User: How does a binder grip a surface where water-loving carboxylates lie beside exposed aromatic rings? That is the problem at this site on the putative toxin MJ1304 from Methanocaldococcus jannaschii.

Target: MEDSGFNIKYAKLFIKRAEEDLEVAKVLLKTNHYPDSVYHSQQCVEKAVKAVLILNGIIFRRHVVSGVFRNVIYEMKIEDSWKEKLLNLIPKIESLEEHWVMPRYPEPYFGELWNPLEEYTKEDAEECLKDAENVLEVIKDFLKEKYGLKQI

Starting nanobody: EVQLVESGGGLVQPGGSLTLSCAASGFRFRLYPMAWYRQAPGKKRELVAAINRRGRTAYMDSVKGRFTISRDNAKNSVYLQMNSLRAEDTAVYYCARLIPRNGEASSWGQGTLVTVSS

In silico complex, binder last:
């Protein structure tokens, strides 16, 4: 309780960083940099989820957050309607999770090379951006209502 | 959630044919390499066939020329056409999503049983 002010500030900084990732993703999409746009959409979602984790006393240093997020939602003392809204984000979070690495690195497999510049399309980037916007919006609404975070 | 649902398994005679299907959901299917694995009782799970996003394929030696993996990105589906089936092909067949970075399976279906018996 007495450390809640620190965790509120910490979570707000994660939301600010998530908002920045979303804006960068928009600029990259507009300038046809689709793998980089997808990466920043994933980063937006990761940081938004981590803001919720921080407010529940969890410092989670991994990129794949959907499992721990699901567990935290079940343990939170919140209305079932909010639990349902947050759980409904999980398919979008899971969809984006592996995009912290796939857009950034060429990789060998099966005698071939994964080349992100060839593989990601405008539609991929648009869909990822739309998902990231939705996740961030719902989490921000949740944090405003349940934790009083007005400036987000 | 990533979901992979296999179907099409059954009992077939040696020399027969069977087509397995895998319906995928919960991820951007077209970006991922996909595979079929199999596991016979008491044996290790083994890679049977893999297909990358562009449709390039790889097969284990014992199935080359008999099995064909394919994908339909519009239907989010992967298929395994199995021809000239042999008793040693009897196994539970699993659809898998692979990690492009290292080719390891990241998600699995529940499996579908193929029994080749006279």
């Amino acid at each position: 309780m007495e450390d809640s002010g620190f965790n509120i500030k910490y979570a707000k900084l994660f939301i600010k960083r998530a908002e920045e990732d979303l804006e960068v993703a928009k600029v990259l999409l507009k300038t046809n940099h689709y793998p980089d746009s997808v990466y920043h959409s994933q980063q937006c979602v990761e940081k938004a989820v981590k803001a919720v984790l921080i407010l529940n006393g969890i410092i989670f240093r991994r990129h794949v957050v959907s499992g721990v997020f699901r567990n935290v939602i079940y343990e939170m003392k919140i209305e079932d309607s909010w639990k349902e809204k947050l759980l409904n984000l999980i398919p979008k979070i899971e969809s984006l999770e592996e995009h912290w690495v796939m857009p950034r690195y060429p990789e060998p497999y099966f005698g071939e090379l994964w080349n992100p510049l060839e593989e990601y399309t405008k539609e991929d980037a648009e869909e990822c951006l739309k998902d990231a916007e939705n996740v961030l919006e719902v989490i921000k609404d949740f944090l405003k209502e349940k934790y009083g975070l007005k400036q987000i | 959630e990533v979901q992979l649902v296999e179907s099409g398994g059954g009992l077939v005679q040696p020399g027969g044919s069977l087509t397995l299907s895998c319906a995928a959901s919960g991820f951007r299917f077209r970006l991922y390499p996909m595979a079929w694995y199999r596991q016979a009782p008491g044996k290790k799970r083994e890679l049977v066939a893999a297909i990358n996003r562009r449709g390039r394929t790889a097969y284990m030696d014992s199935v080359k020329g008999r099995f064909t993996i394919s994908r339909d990105n519009a239907k989010n589906s992967v298929y395994l056409q199995m021809n000239s089936l042999r008793a040693e092909d009897t196994a539970v067949y699993y659809c898998a999503r692979l990690i492009p970075r290292n080719g390891e399976a990241s998600s699995w279906g529940q499996g579908t049983l193929v029994t080749v018996s006279s």

Reply: It has to compensate for the water it strips from charged groups while fitting against the rings. All structures and binding outcomes here are computed, and none is measured. Numbering is sequential along each chain, with no antibody scheme. Each variant is built from and compared with the incumbent, the best design so far.

User: What does R97N, in the binder's CDR3, do to binding?

Reply: The starting design has no reliable pose, so R97's partners are unknown. Predicted binding probably suffers. The variant cannot be placed either, leaving the cause unclear.

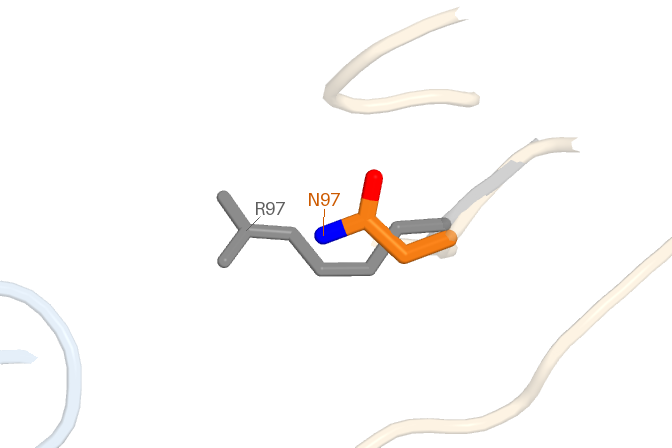
R97N is shown with the old side chain gray and the new orange; target residues, blue in close-ups, are too distant to appear. Throughout, dashed lines are the polar contacts of just the one model drawn; only those that persist from model to model count as bonds in the text.

User: How does R28D, in CDR1, affect binding strength?

Reply: Predicted strength decreases. Neither pose is dependable, but a negative charge plausibly suits this acidic site poorly.

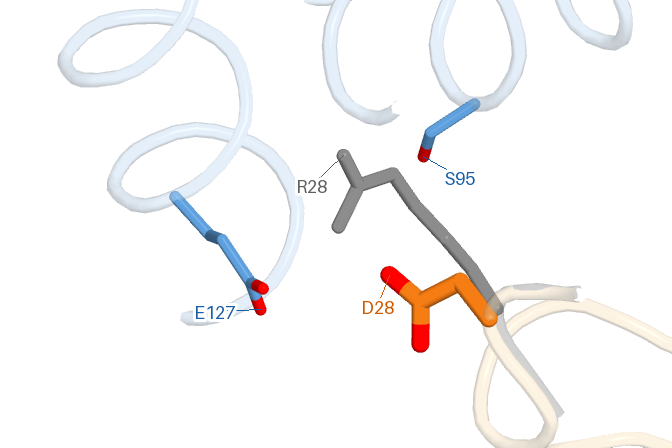
R28D is shown with target S95 and E127.

User: Does Y32R, also in CDR1, leave affinity intact?

Reply: Yes, predicted affinity is about the same. There is still no pose to interpret, and Y32 stays.

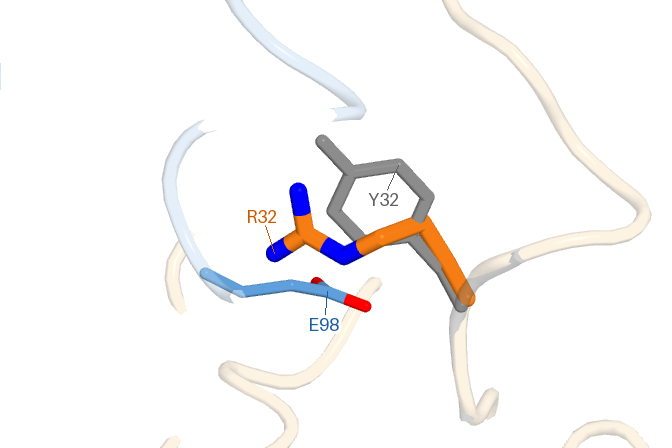
Y32R is shown with target E98.

User: And Y32K?

Reply: Modelled binding is essentially unaltered. Neither positive side chain settles the pose, and the start remains the incumbent.

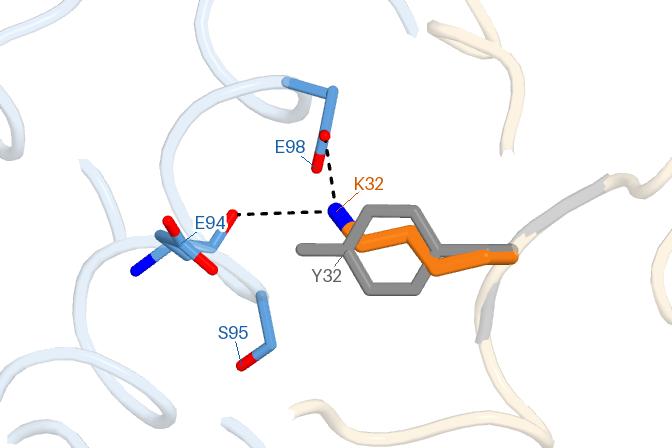
Y32K is shown with target E94, S95 and E98.

User: What is the impact of R53S, in CDR2?

Reply: R53 has no assignable contacts. Predicted binding strength increases, and this variant becomes the incumbent. A credible pose appears, with S53 hydrogen-bonding to target E119. A small hydroxyl may fit where arginine is too bulky, despite its complementary charge.

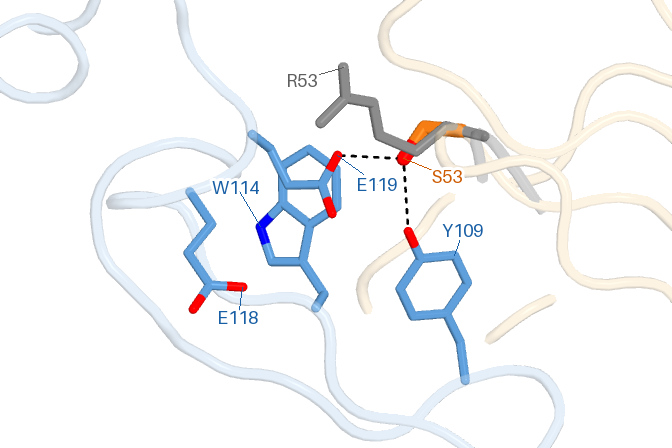
R53S is shown with target Y109, W114, E118 and E119.

User: Does R28T preserve affinity?

Reply: In the incumbent, R28 forms salt bridges with target E127 and D131 and rests against C128. Predicted affinity drops with threonine, and the pose becomes uncertain. A short, neutral side chain presumably cannot replace those bridges.

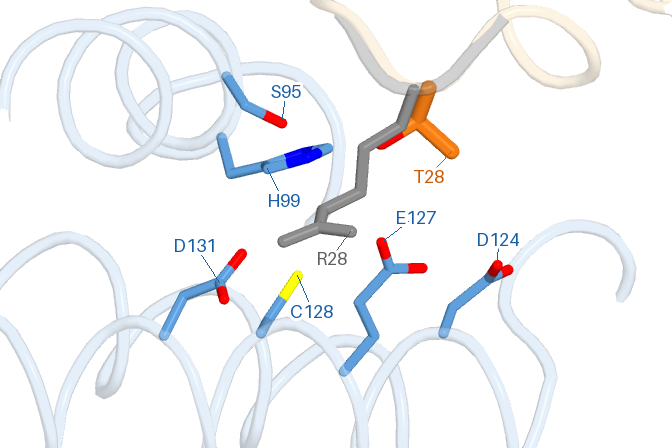
R28T is shown with target residues including E127, C128 and D131.

User: What does L31R, in CDR1, do?

Reply: L31 lies against target Y120 and D124. Predicted binding suffers, and no clear pose remains. Arginine may disrupt a snug nonpolar contact.

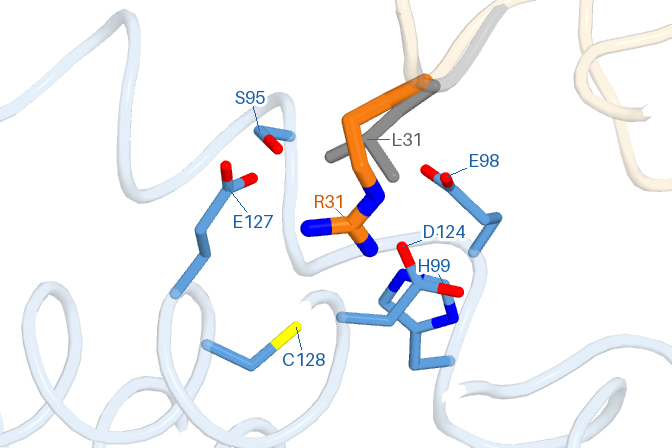
L31R is shown with target residues including E98, H99 and D124.

User: How does F27H, in the same loop, affect binding strength?

Reply: F27 has no consistent target partner. Computed strength increases slightly, so H27 is carried forward. It touches target S95, while binder Y32 gains a hydrogen bond to target H99 and binder I99 meets target E98. A subtle loop adjustment may be responsible.

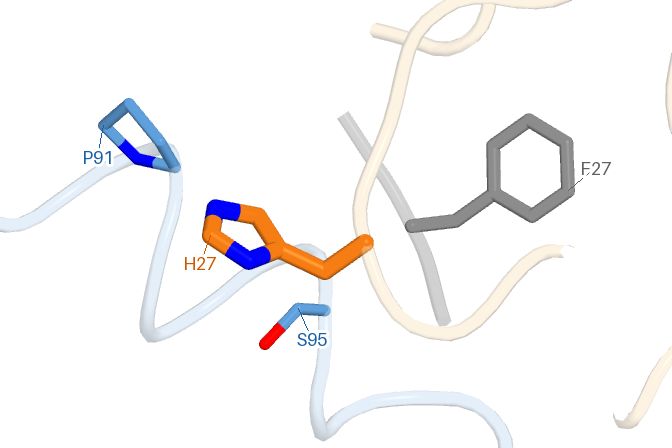
F27H is shown with target P91 and S95.

User: Is affinity intact with P100K, in CDR3?

Reply: P100 nestles against target M102 and W114. Predicted affinity drops. Lysine only grazes target Y109, and binder Y32 loses its bond to target H99, among other shifts. Proline likely supplies both a compact nonpolar surface and a useful loop shape.

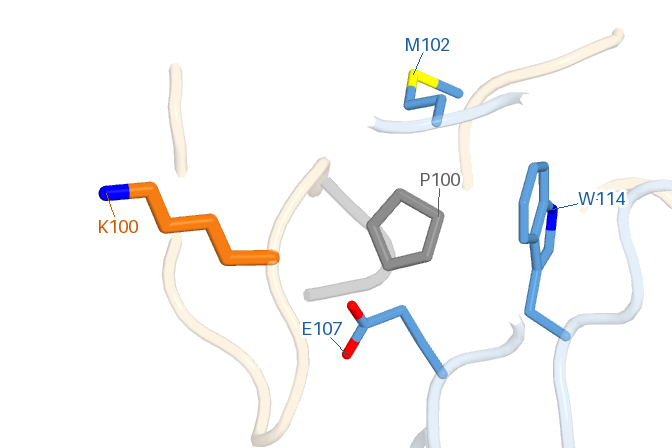
P100K is shown with target M102, E107 and W114.

User: What about R28I together with N52Y?

Reply: R28 hydrogen-bonds to target S95, touches C128 and pairs with D131; the binder's N52, in CDR2, contacts target Y109. Modelled binding suffers, and the pose is no longer reliable. Losing arginine would fit the earlier results at 28, but neither mutation is isolated.

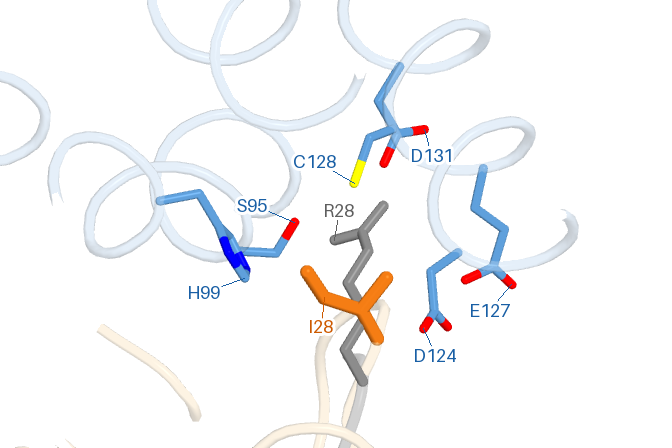
R28I is shown with target residues including S95, C128 and D131.

User: How do L31M and R54G jointly affect binding strength?

Reply: L31 contacts target E119, Y120 and D124, and R54, in CDR2, leans on target E119. Predicted strength is essentially unaffected, so the incumbent stays. M31 reaches target H99, Y120, D124 and C128, while G54 scarcely meets target E119 and binder R28 loses its bond to target S95. Gains and losses may cancel.

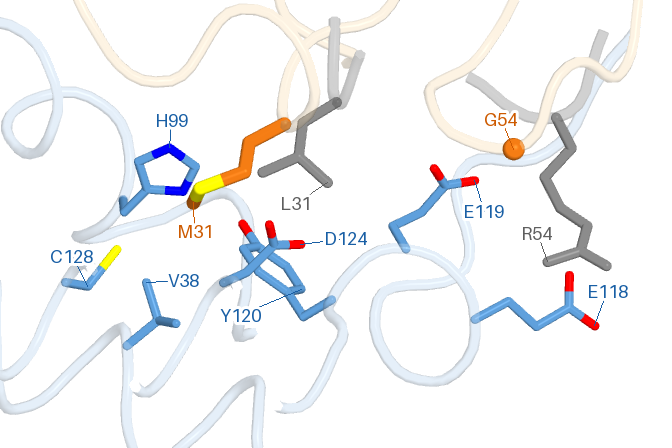
L31M and R54G are shown with target residues including H99, E119, Y120 and D124.

User: Does P33I, in CDR1, leave affinity intact?

Reply: P33 sits against target Y109. Predicted affinity actually increases slightly, giving a new incumbent. I33 touches both Y109 and W114 of the target, and binder N52 gains a hydrogen bond to that tyrosine. The larger hydrocarbon probably covers the rings better.

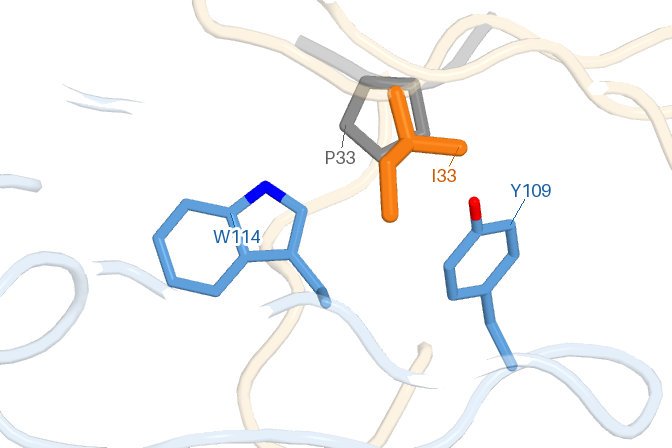
P33I is shown with target Y109 and W114.

User: What is the effect of reverting H27F while adding A58V, in CDR2?

Reply: H27 touches target P91 and S95, and A58 touches target F110. Predicted binding improves, and both mutations are kept. F27 again lacks a steady partner, V58 meets target E112, and binder R28 gains a hydrogen bond to the backbone of target S95. Valine's added bulk may help, although its share cannot be separated from the reversion's.

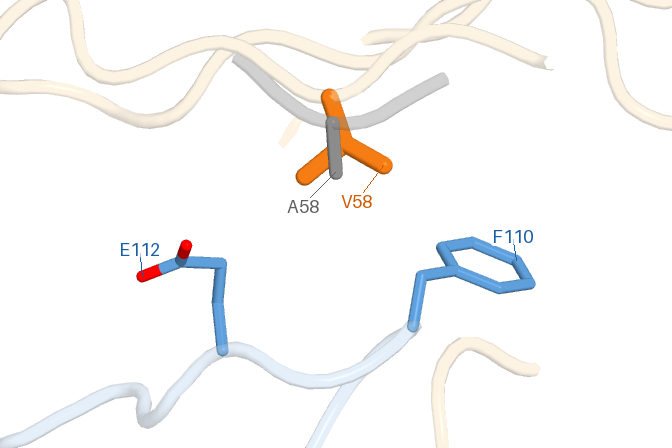
A58V is shown with target F110 and E112.

User: How does L31R affect binding strength in this incumbent?

Reply: L31 now fits against target H99, Y120 and D124. Predicted strength decreases sharply. R31 does form a salt bridge with target E98 and a hydrogen bond with H99, but binder R28 loses its bonds to target S95, and binder E1 its bond to target E94. Accommodating arginine apparently costs more than its new contacts repay.

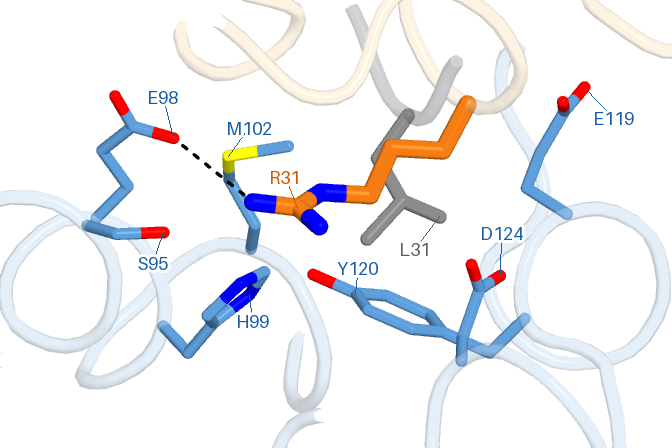
L31R is shown with target residues including E98, H99, Y120 and D124.

User: Does R54G with V58N preserve affinity?

Reply: R54 lies along target E118 and E119, and V58 against target E112. Predicted affinity drops. N58 hydrogen-bonds to target E112, but G54 makes no lasting contact, and binder R56 stops packing against that glutamate. Lost packing may explain it; since R54G is tolerated alongside L31M, glycine alone cannot be blamed.

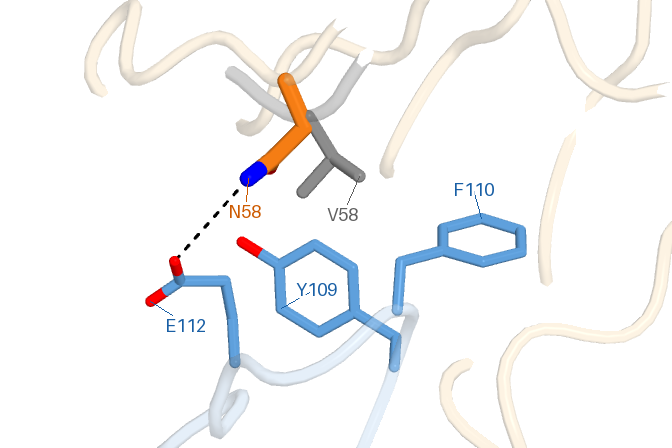
V58N is shown with target Y109, F110 and E112.

User: What does I99L, in CDR3, do to binding?

Reply: I99 now only brushes target E98. Predicted binding improves slightly, and L99 is kept. It packs against that glutamate and binder R101 reaches target E107, although binder Y32 loses a hydrogen bond to target E98. Branching farther from the backbone may give a closer fit.

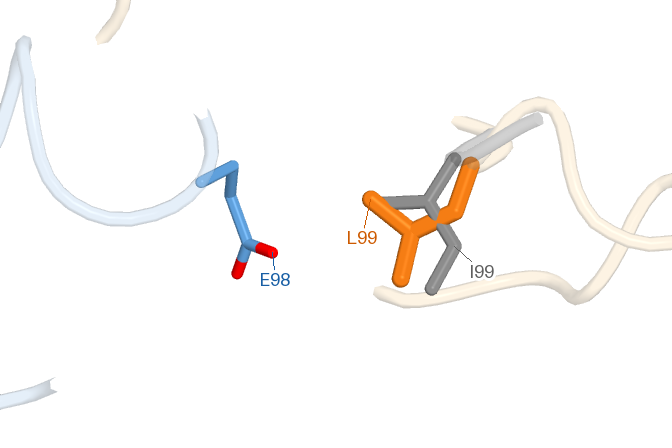
I99L is shown with target E98.

User: Which design ranks highest, and what does this target want?

Reply: The best carries P33I, R53S, A58V and I99L. It is predicted to bind far better than the start, with moderate confidence in its interface.

Final nanobody: EVQLVESGGGLVQPGGSLTLSCAASGFRFRLYIMAWYRQAPGKKRELVAAINSRGRTVYMDSVKGRFTISRDNAKNSVYLQMNSLRAEDTAVYYCARLLPRNGEASSWGQGTLVTVSS

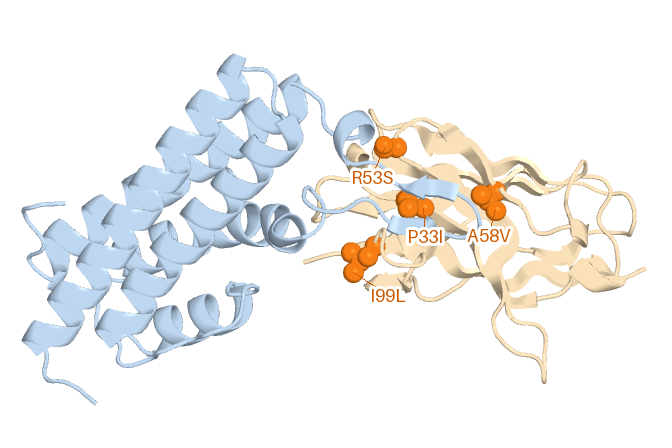
The final complex is shown with the target pale blue, the binder pale orange and side chains differing from the start as orange spheres.

The predictions favor arginine at particular places. Binder R28 pairs with target E127 and D131, and every variant replacing it ranks lower. Binder R30, R56 and R97 form modelled salt bridges with target D124, E112 and E98, respectively, though positions 30 and 56 are never varied.

Between those charges, they favor nonpolar side chains: binder L31 against target H99 and Y120, binder I33 against target Y109 and W114, and binder P100 against target M102 and W114. Binder V58 and L99 add packing against target glutamates. Position 53 does better with a small hydrogen-bonding serine facing target E119.

They disfavor removing R28, placing arginine at 31 or 53, putting lysine at 100, and combining G54 with N58. Even on this acidic surface, positive charge is expected to help only where the side chain also fits.